# Reading the interface between a minibinder and bacterioferritin

The starting design is an 89-residue minibinder that lays its first helix along a largely helical face of bacterioferritin from Bacteroidota. Every structure and binding effect described here is computed, not measured.

Target sequence: MKGYEDLINVLNSILADELNAINQYLVHSEMCENWGYAQLYLAIHGQAMDEMHHSDWLMERNNFIERAPKVSKLIPVTTLKSIAEIIAEDIDVNINAVNSYNNTIKLANEIYDQVTDELLAIIAKTDEDYEAWNQIQSSQLKQINKENYMMNQALN

Starting binder: DMTTLEYLRAELNILKIYGQIREAVRKEAKKYGVSKSELKSLEGTITLGATEEEVEAAKKKLEKKYPKLDIDLKLDKDGNVEYSIEKKK

Folding the sequences together gives this model.
Amino acid sequence: MKGYEDLINVLNSILADELNAINQYLVHSEMCENWGYAQLYLAIHGQAMDEMHHSDWLMERNNFIERAPKVSKLIPVTTLKSIAEIIAEDIDVNINAVNSYNNTIKLANEIYDQVTDELLAIIAKTDEDYEAWNQIQSSQLKQINKENYMMNQALN
Amino acid sequence: DMTTLEYLRAELNILKIYGQIREAVRKEAKKYGVSKSELKSLEGTITLGATEEEVEAAKKKLEKKYPKLDIDLKLDKDGNVEYSIEKKK
Repeated sequence: MKGYEDLINVLNSILADELNAINQYLVHSEMCENWGYAQLYLAIHGQAMDEMHHSDWLMERNNFIERAPKVSKLIPVTTLKSIAEIIAEDIDVNINAVNSYNNTIKLANEIYDQVTDELLAIIAKTDEDYEAWNQIQSSQLKQINKENYMMNQALN
Repeated sequence: DMTTLEYLRAELNILKIYGQIREAVRKEAKKYGVSKSELKSLEGTITLGATEEEVEAAKKKLEKKYPKLDIDLKLDKDGNVEYSIEKKK
């Protein structure tokens, strides 16, 4: 009973975090598009679309959350920032998401909820891949001349 | 009296409508080599189980984003979102 209730509460928190991540990625993708960086736009917008799919899957699995209190509004995303700051913020989202999924997998495993365990593992792998991609961008911004990095990101 | 799941589903639907229409506007503007604010016309359908309240909320976000476009969203009986977008006169 307690372990199942804990899992429900964490899944509600994860869903709220997913919606905040989707909104952040949509804003960041638009910023990159407005700057003319088509490759960054495509990558970040794709992350937003994938997170929408993940949210659908979680909501279908988590159909039993109906009793939880309302979640507050989406967290505002600021737009006065650099590409390096966008990448750093998205890395933070990836790291926090992976940690949350791994901790929630432990809870699902403790109560023998194998279906939730497997679903979260699939989603966590996707967020690990996004973190790896964002870390590569961060590293390239530090190692490569910024103008050459940005020119490459503007290629269609 | 809305449950957490109902709230999260509504927000997700709003974000889906917003994100997909932004993508469509970008693609259409790029296809014709025009700015997004000069888009002549764009129509499409989003397969989604949306409500009228969710569609209206998404429309408000889109109007704020694209003040120079007329954005018409219609919900069919199956919950699909039909959109028609054109430059304001």

Binder Leu8, Leu12 and Leu15 rest on a hydrophobic strip that includes target Leu19, Ile22, Leu26, Met52 and Met59. Alongside, binder Arg9 and Lys16 pair with target Asp56. Farther along, binder Arg22, Glu23 and Arg26 meet a polar patch around target Glu30, Glu33 and His45.

## Threonine 4 to serine, glutamate 23 to leucine, lysine 61 to arginine, lysine 65 to leucine

Carrying these mutations, the binder is predicted to bind better than the start and becomes the incumbent, the design on which new variants are built.

Binder Ser4 leaves target Asn12 and settles against the Ala68–Val71 loop. Binder Leu23 trades a hydrogen bond to target His45 for contact with Tyr41, and binder Leu65 touches target Glu30 without the former salt bridge. Binder Arg61 hydrogen-bonds to target Asn23, where lysine had no lasting partner. This variant alone cannot apportion the credit.

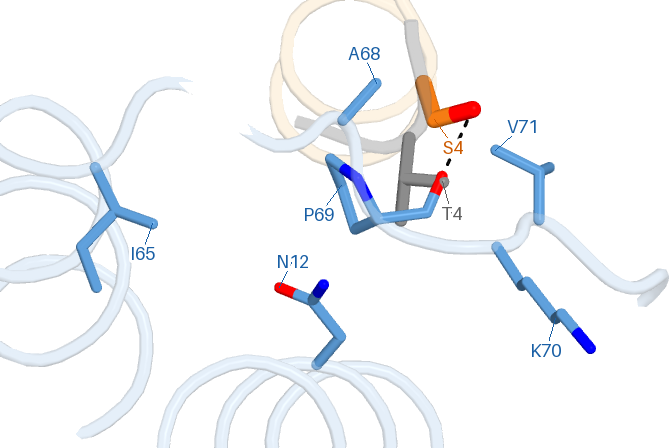
Threonine 4 to serine near target Asn12, Ala68, Pro69 and Val71, with the old side chain gray, the new one orange and target residues blue. Dashes in these pictures mark polar contacts in a single prediction; the description keeps to bonds found in a majority of the models.

## Lysine 16 to methionine, leucine 23 to methionine, arginine 26 to glutamate, lysine 30 to leucine

Introduced together, these mutations severely impair predicted binding and are discarded. The binder shifts, and its positions 16 and 26 lose their salt bridges to target Asp56 and Glu33. Binder Glu26 now puts a negative charge beside target Glu33. Repulsion plausibly contributes, though no mutation is isolated.

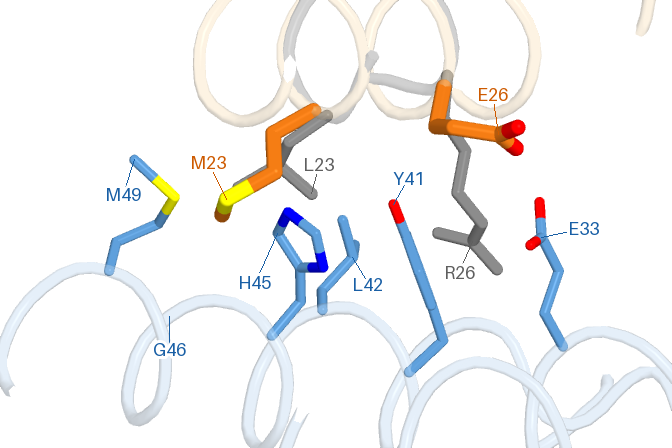
Arginine 26 to glutamate and leucine 23 to methionine near target Glu33, Tyr41 and His45, with the old binder laid onto the new pose.

## Leucine 12 to tyrosine

Leucine 12 to tyrosine is a large loss for predicted binding, so leucine stays. The ring keeps contact with target Leu19, Ser55 and Met59 but exchanges Met52 for Ile22. A bulky, hydroxyl-bearing side chain probably fits this mostly nonpolar site poorly.

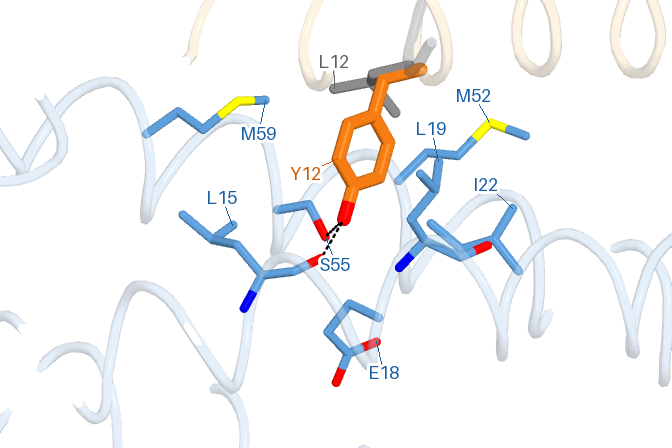
Leucine 12 to tyrosine among target Leu19, Ile22, Met52 and Met59.

## Arginine 61 to alanine

With arginine 61 changed to alanine, the binder is predicted to bind far worse than the incumbent. A methyl group cannot supply the hydrogen bond to target Asn23, and binder Arg22 also loses its packing against target Leu26 and its bond to His45. Arginine stays, apparently a valuable anchor for the second helix.

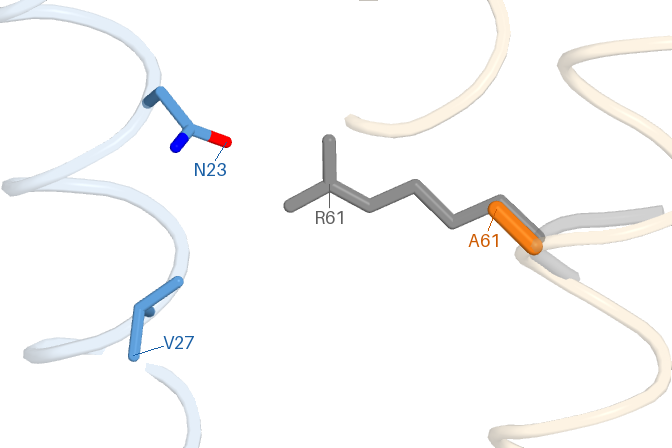
Arginine 61 to alanine beside target Asn23 and Val27.

## Lysine 16 to arginine

In this binder, lysine 16 to arginine impairs modelled binding and is dropped. Both side chains lie against target Met52 and form a salt bridge with Asp56, so the contacts do not explain the loss.

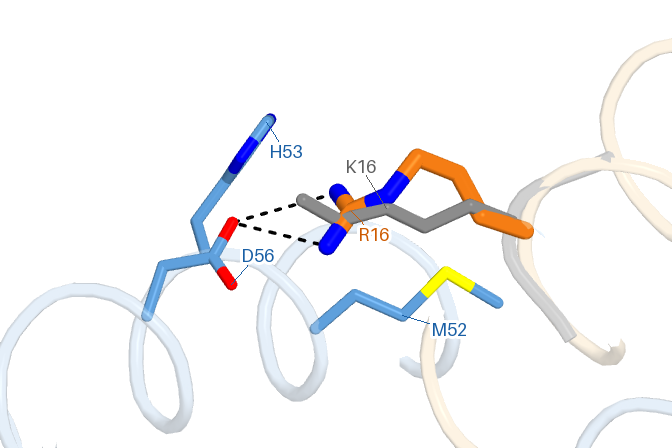
Lysine 16 to arginine beside target Met52, His53 and Asp56.

## Leucine 23 to glutamate

Leucine 23 to glutamate is a gain for predicted binding, and this reversion enters the incumbent. The side chain gives up target Tyr41 but recovers its hydrogen bond to His45, suggesting that the histidine prefers a polar partner. A successful group of mutations can thus carry an unfavorable passenger.

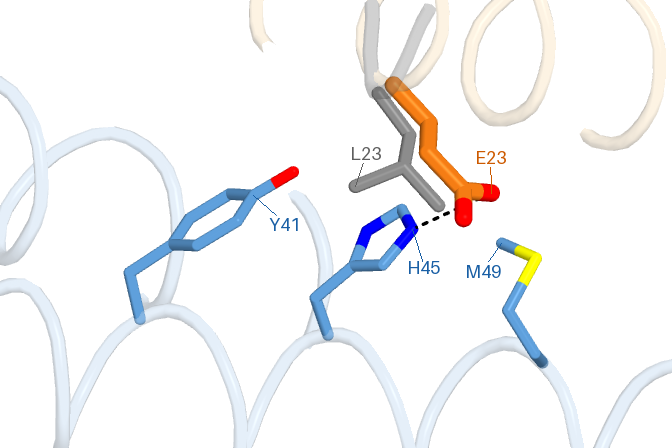
Leucine 23 to glutamate near target Tyr41 and His45.

## Lysine 36 to arginine

Carrying lysine 36 to arginine, the binder is essentially unchanged in predicted binding, so lysine remains. This loop position keeps its salt bridge to target Glu33 and adds a hydrogen bond to Asn34. Either positive side chain seems sufficient.

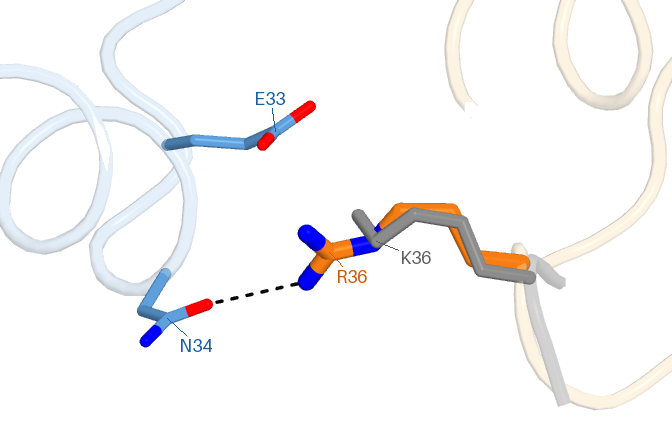
Lysine 36 to arginine beside target Glu33 and Asn34.

## Glycine 19 to histidine

Placed in the incumbent, glycine 19 to histidine sharply weakens computed binding and is rejected. Glycine only grazes the target, whereas histidine hydrogen-bonds to target His45 and presses against Met49 and Met52. Meanwhile, binder Leu12 loses target Met52, and binder Leu15 loses target Asn23 and Leu26. Having no side chain here may be what lets the helix sit close.

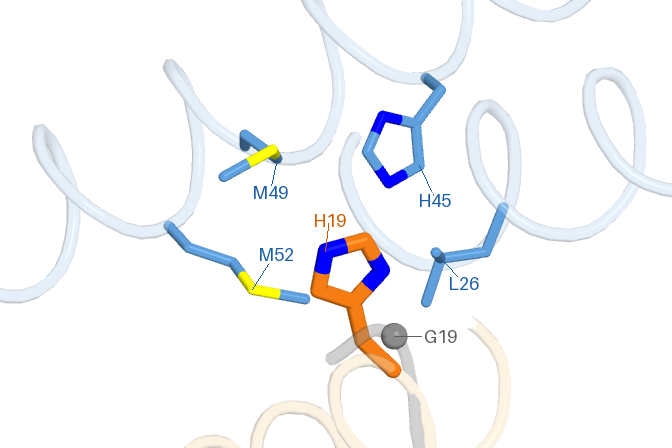
Glycine 19 to histidine among target Leu26, His45, Met49 and Met52.

## Leucine 12 to alanine, glycine 19 to glutamate, glutamate 23 to aspartate, lysine 30 to tyrosine

This combination is a large predicted loss for binding, and the incumbent stands. No reliable bound arrangement emerges, so new contacts cannot be read. Shrinking binder Leu12 could remove hydrophobic packing, and enlarging Gly19 could crowd the interface, but both explanations are conjecture.

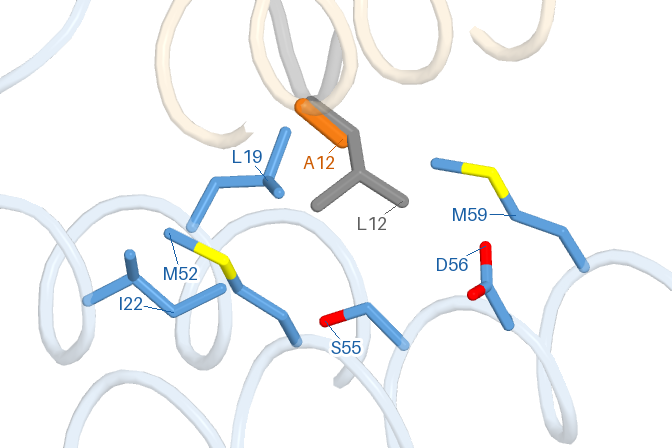
Leucine 12 to alanine near target Leu19, Met52 and Met59, with the variant laid onto the earlier design's pose.

## Leucine 8 to valine

With leucine 8 changed to valine, predicted binding roughly matches that of the incumbent, which is retained. Valine still reaches target Leu15 and Leu19, and swaps Ala16 for Met59. This part of the strip appears to tolerate a smaller hydrophobic residue.

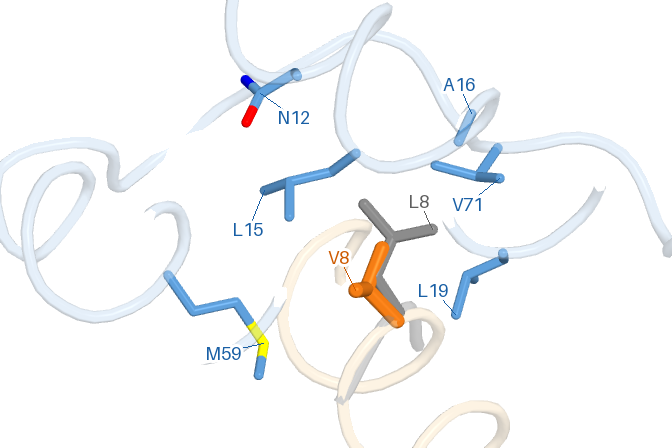
Leucine 8 to valine among target Leu15, Ala16, Leu19 and Met59.

## Arginine 61 to methionine

When introduced, arginine 61 to methionine greatly impairs predicted binding and is set aside. Methionine is long, yet it loses the hydrogen bond to target Asn23 and finds no stable contact. Taken with alanine, this suggests that the position needs arginine's polar, charged tip as well as its reach.

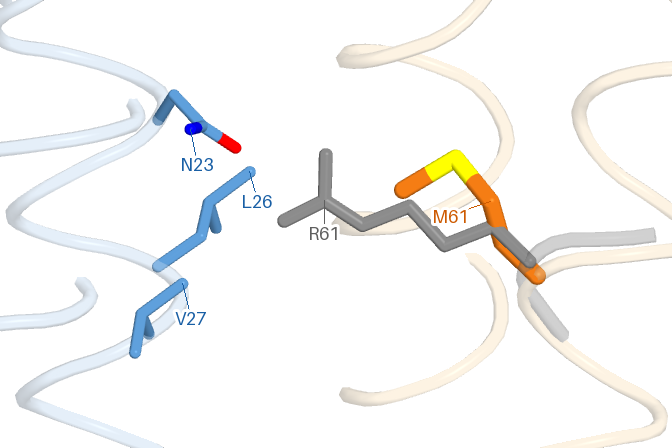
Arginine 61 to methionine near target Asn23, Leu26 and Val27.

## Glutamate 11 to alanine, leucine 12 to isoleucine, glutamate 23 to arginine, leucine 65 to phenylalanine

These mutations are a heavy loss for modelled binding, and none is kept. Binder Ala11 rests on target Leu19 and binder Phe65 reaches target Glu33. However, binder Ile12 retains only target Met59 among leucine's partners, and binder Arg23 loses the hydrogen bond to target His45. Both losses echo earlier results, but their shares cannot be separated.

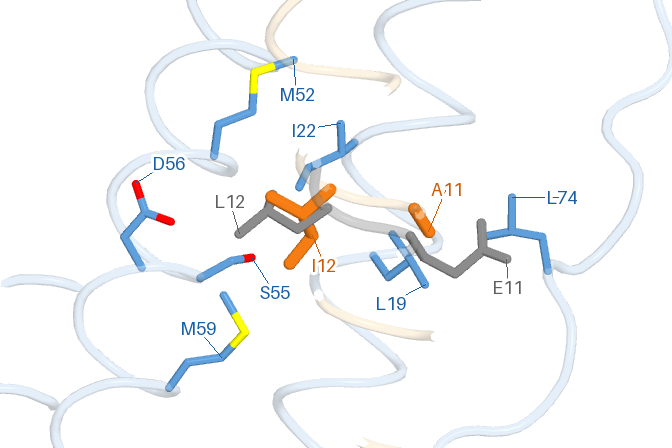
Leucine 12 to isoleucine and glutamate 11 to alanine near target Leu19, Met52, Met59 and Leu74.

## Leucine 8 to methionine

Carrying leucine 8 to methionine, the binder improves in predicted binding and becomes the incumbent. Methionine touches the same target residues, Leu15, Ala16 and Leu19, and its flexible, unbranched chain may fit them more snugly. Binder Arg22 also gains a salt bridge to target Glu30 some distance away, so the source of the benefit is uncertain.

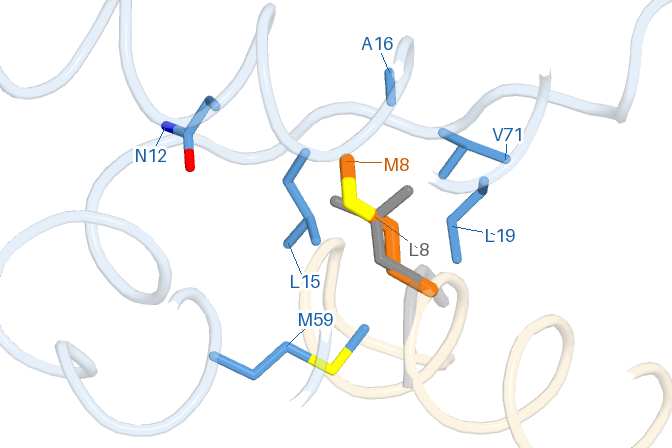
Leucine 8 to methionine among target Leu15, Ala16 and Leu19.

## Arginine 9 to lysine

In the new incumbent, arginine 9 to lysine has little effect on computed binding and is not adopted. Lysine stays against target Met59 but loses the salt bridge to Asp56. That bridge seems dispensable, perhaps because binder Lys16 pairs with the same aspartate.

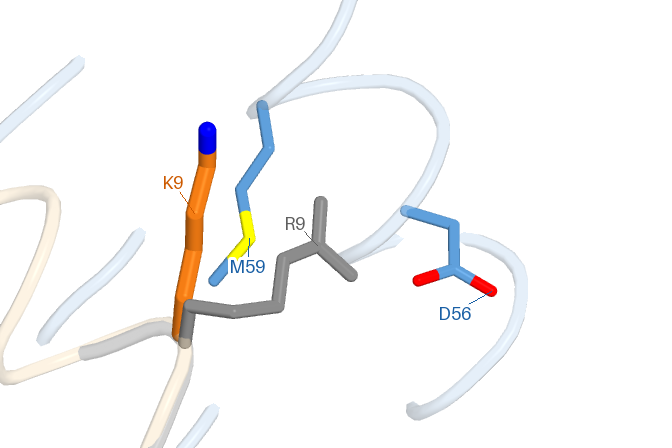
Arginine 9 to lysine beside target Asp56 and Met59.

## Leucine 5 to alanine, arginine 9 to tyrosine, arginine 22 to tyrosine, lysine 30 to arginine

This set is predicted to be about neutral for binding, leaving the incumbent in place. Binder Ala5 loses target Met59, and binder Tyr9 cannot form the bridge to target Asp56. Binder Tyr22 replaces arginine's polar network with packing against target Glu30, Glu33 and Tyr41, while binder Arg30 gains a salt bridge to target Glu33 and a hydrogen bond to Asn156. Gains may offset losses, so the mutations need not be individually neutral.

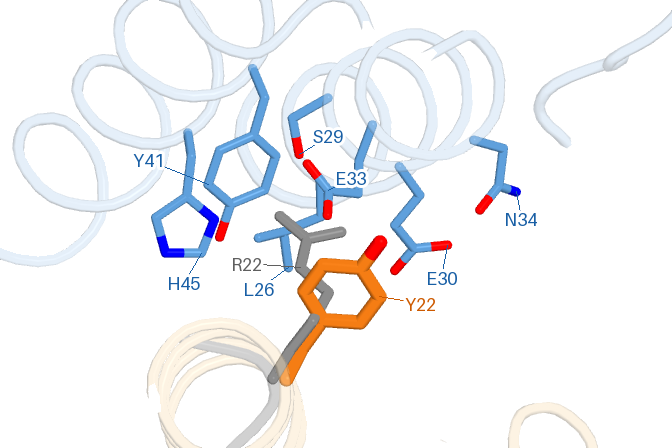
Arginine 22 to tyrosine near target Glu30, Glu33, Tyr41 and His45.

## Tyrosine 18 to tryptophan

With tyrosine 18 changed to tryptophan, the binder is expected to bind about as well as the incumbent, and tyrosine stays. Either ring lies against target Leu26, and the larger one finds no additional partner.

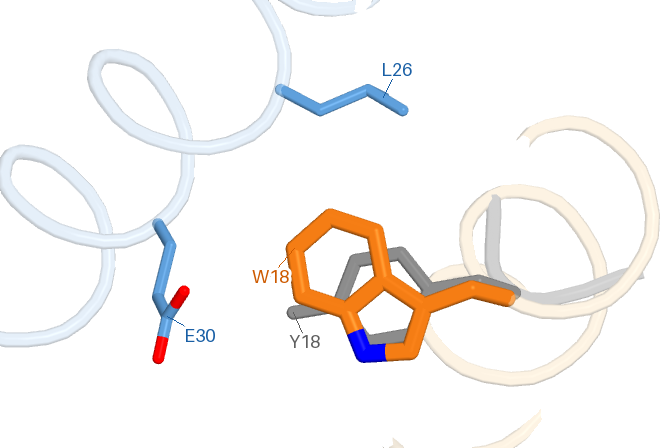
Tyrosine 18 to tryptophan beside target Leu26 and Glu30.

## The final design and what the target wants

The best design carries threonine 4 to serine, leucine 8 to methionine, lysine 61 to arginine and lysine 65 to leucine. It is predicted to bind far better than the start, with a confidently modelled interface.

Final binder: DMTSLEYMRAELNILKIYGQIREAVRKEAKKYGVSKSELKSLEGTITLGATEEEVEAAKKRLEKLYPKLDIDLKLDKDGNVEYSIEKKK

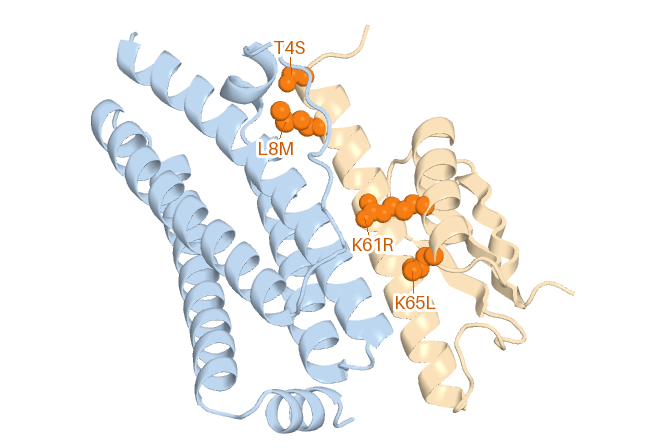
The final complex, with the target pale blue, the binder pale orange and side chains that differ from the start as orange spheres.

The predictions favor a helix seated closely on the target's hydrophobic strip. Binder position 12 suits leucine, between target Leu19, Met52 and Met59. Binder position 8 accepts several hydrophobic side chains, methionine being the best tried, and position 19 does best left as glycine.

Around this core, they favor binder Arg61 facing target Asn23, binder Glu23 facing target His45, and binder Lys16 facing target Asp56. Binder positions 9, 18 and 36 tolerate conservative changes. The things to avoid in the binder are tyrosine at 12, bulk at 19, nonpolar replacements at 23 or 61, arginine at 16 and, less certainly, negative charge beside target Glu33.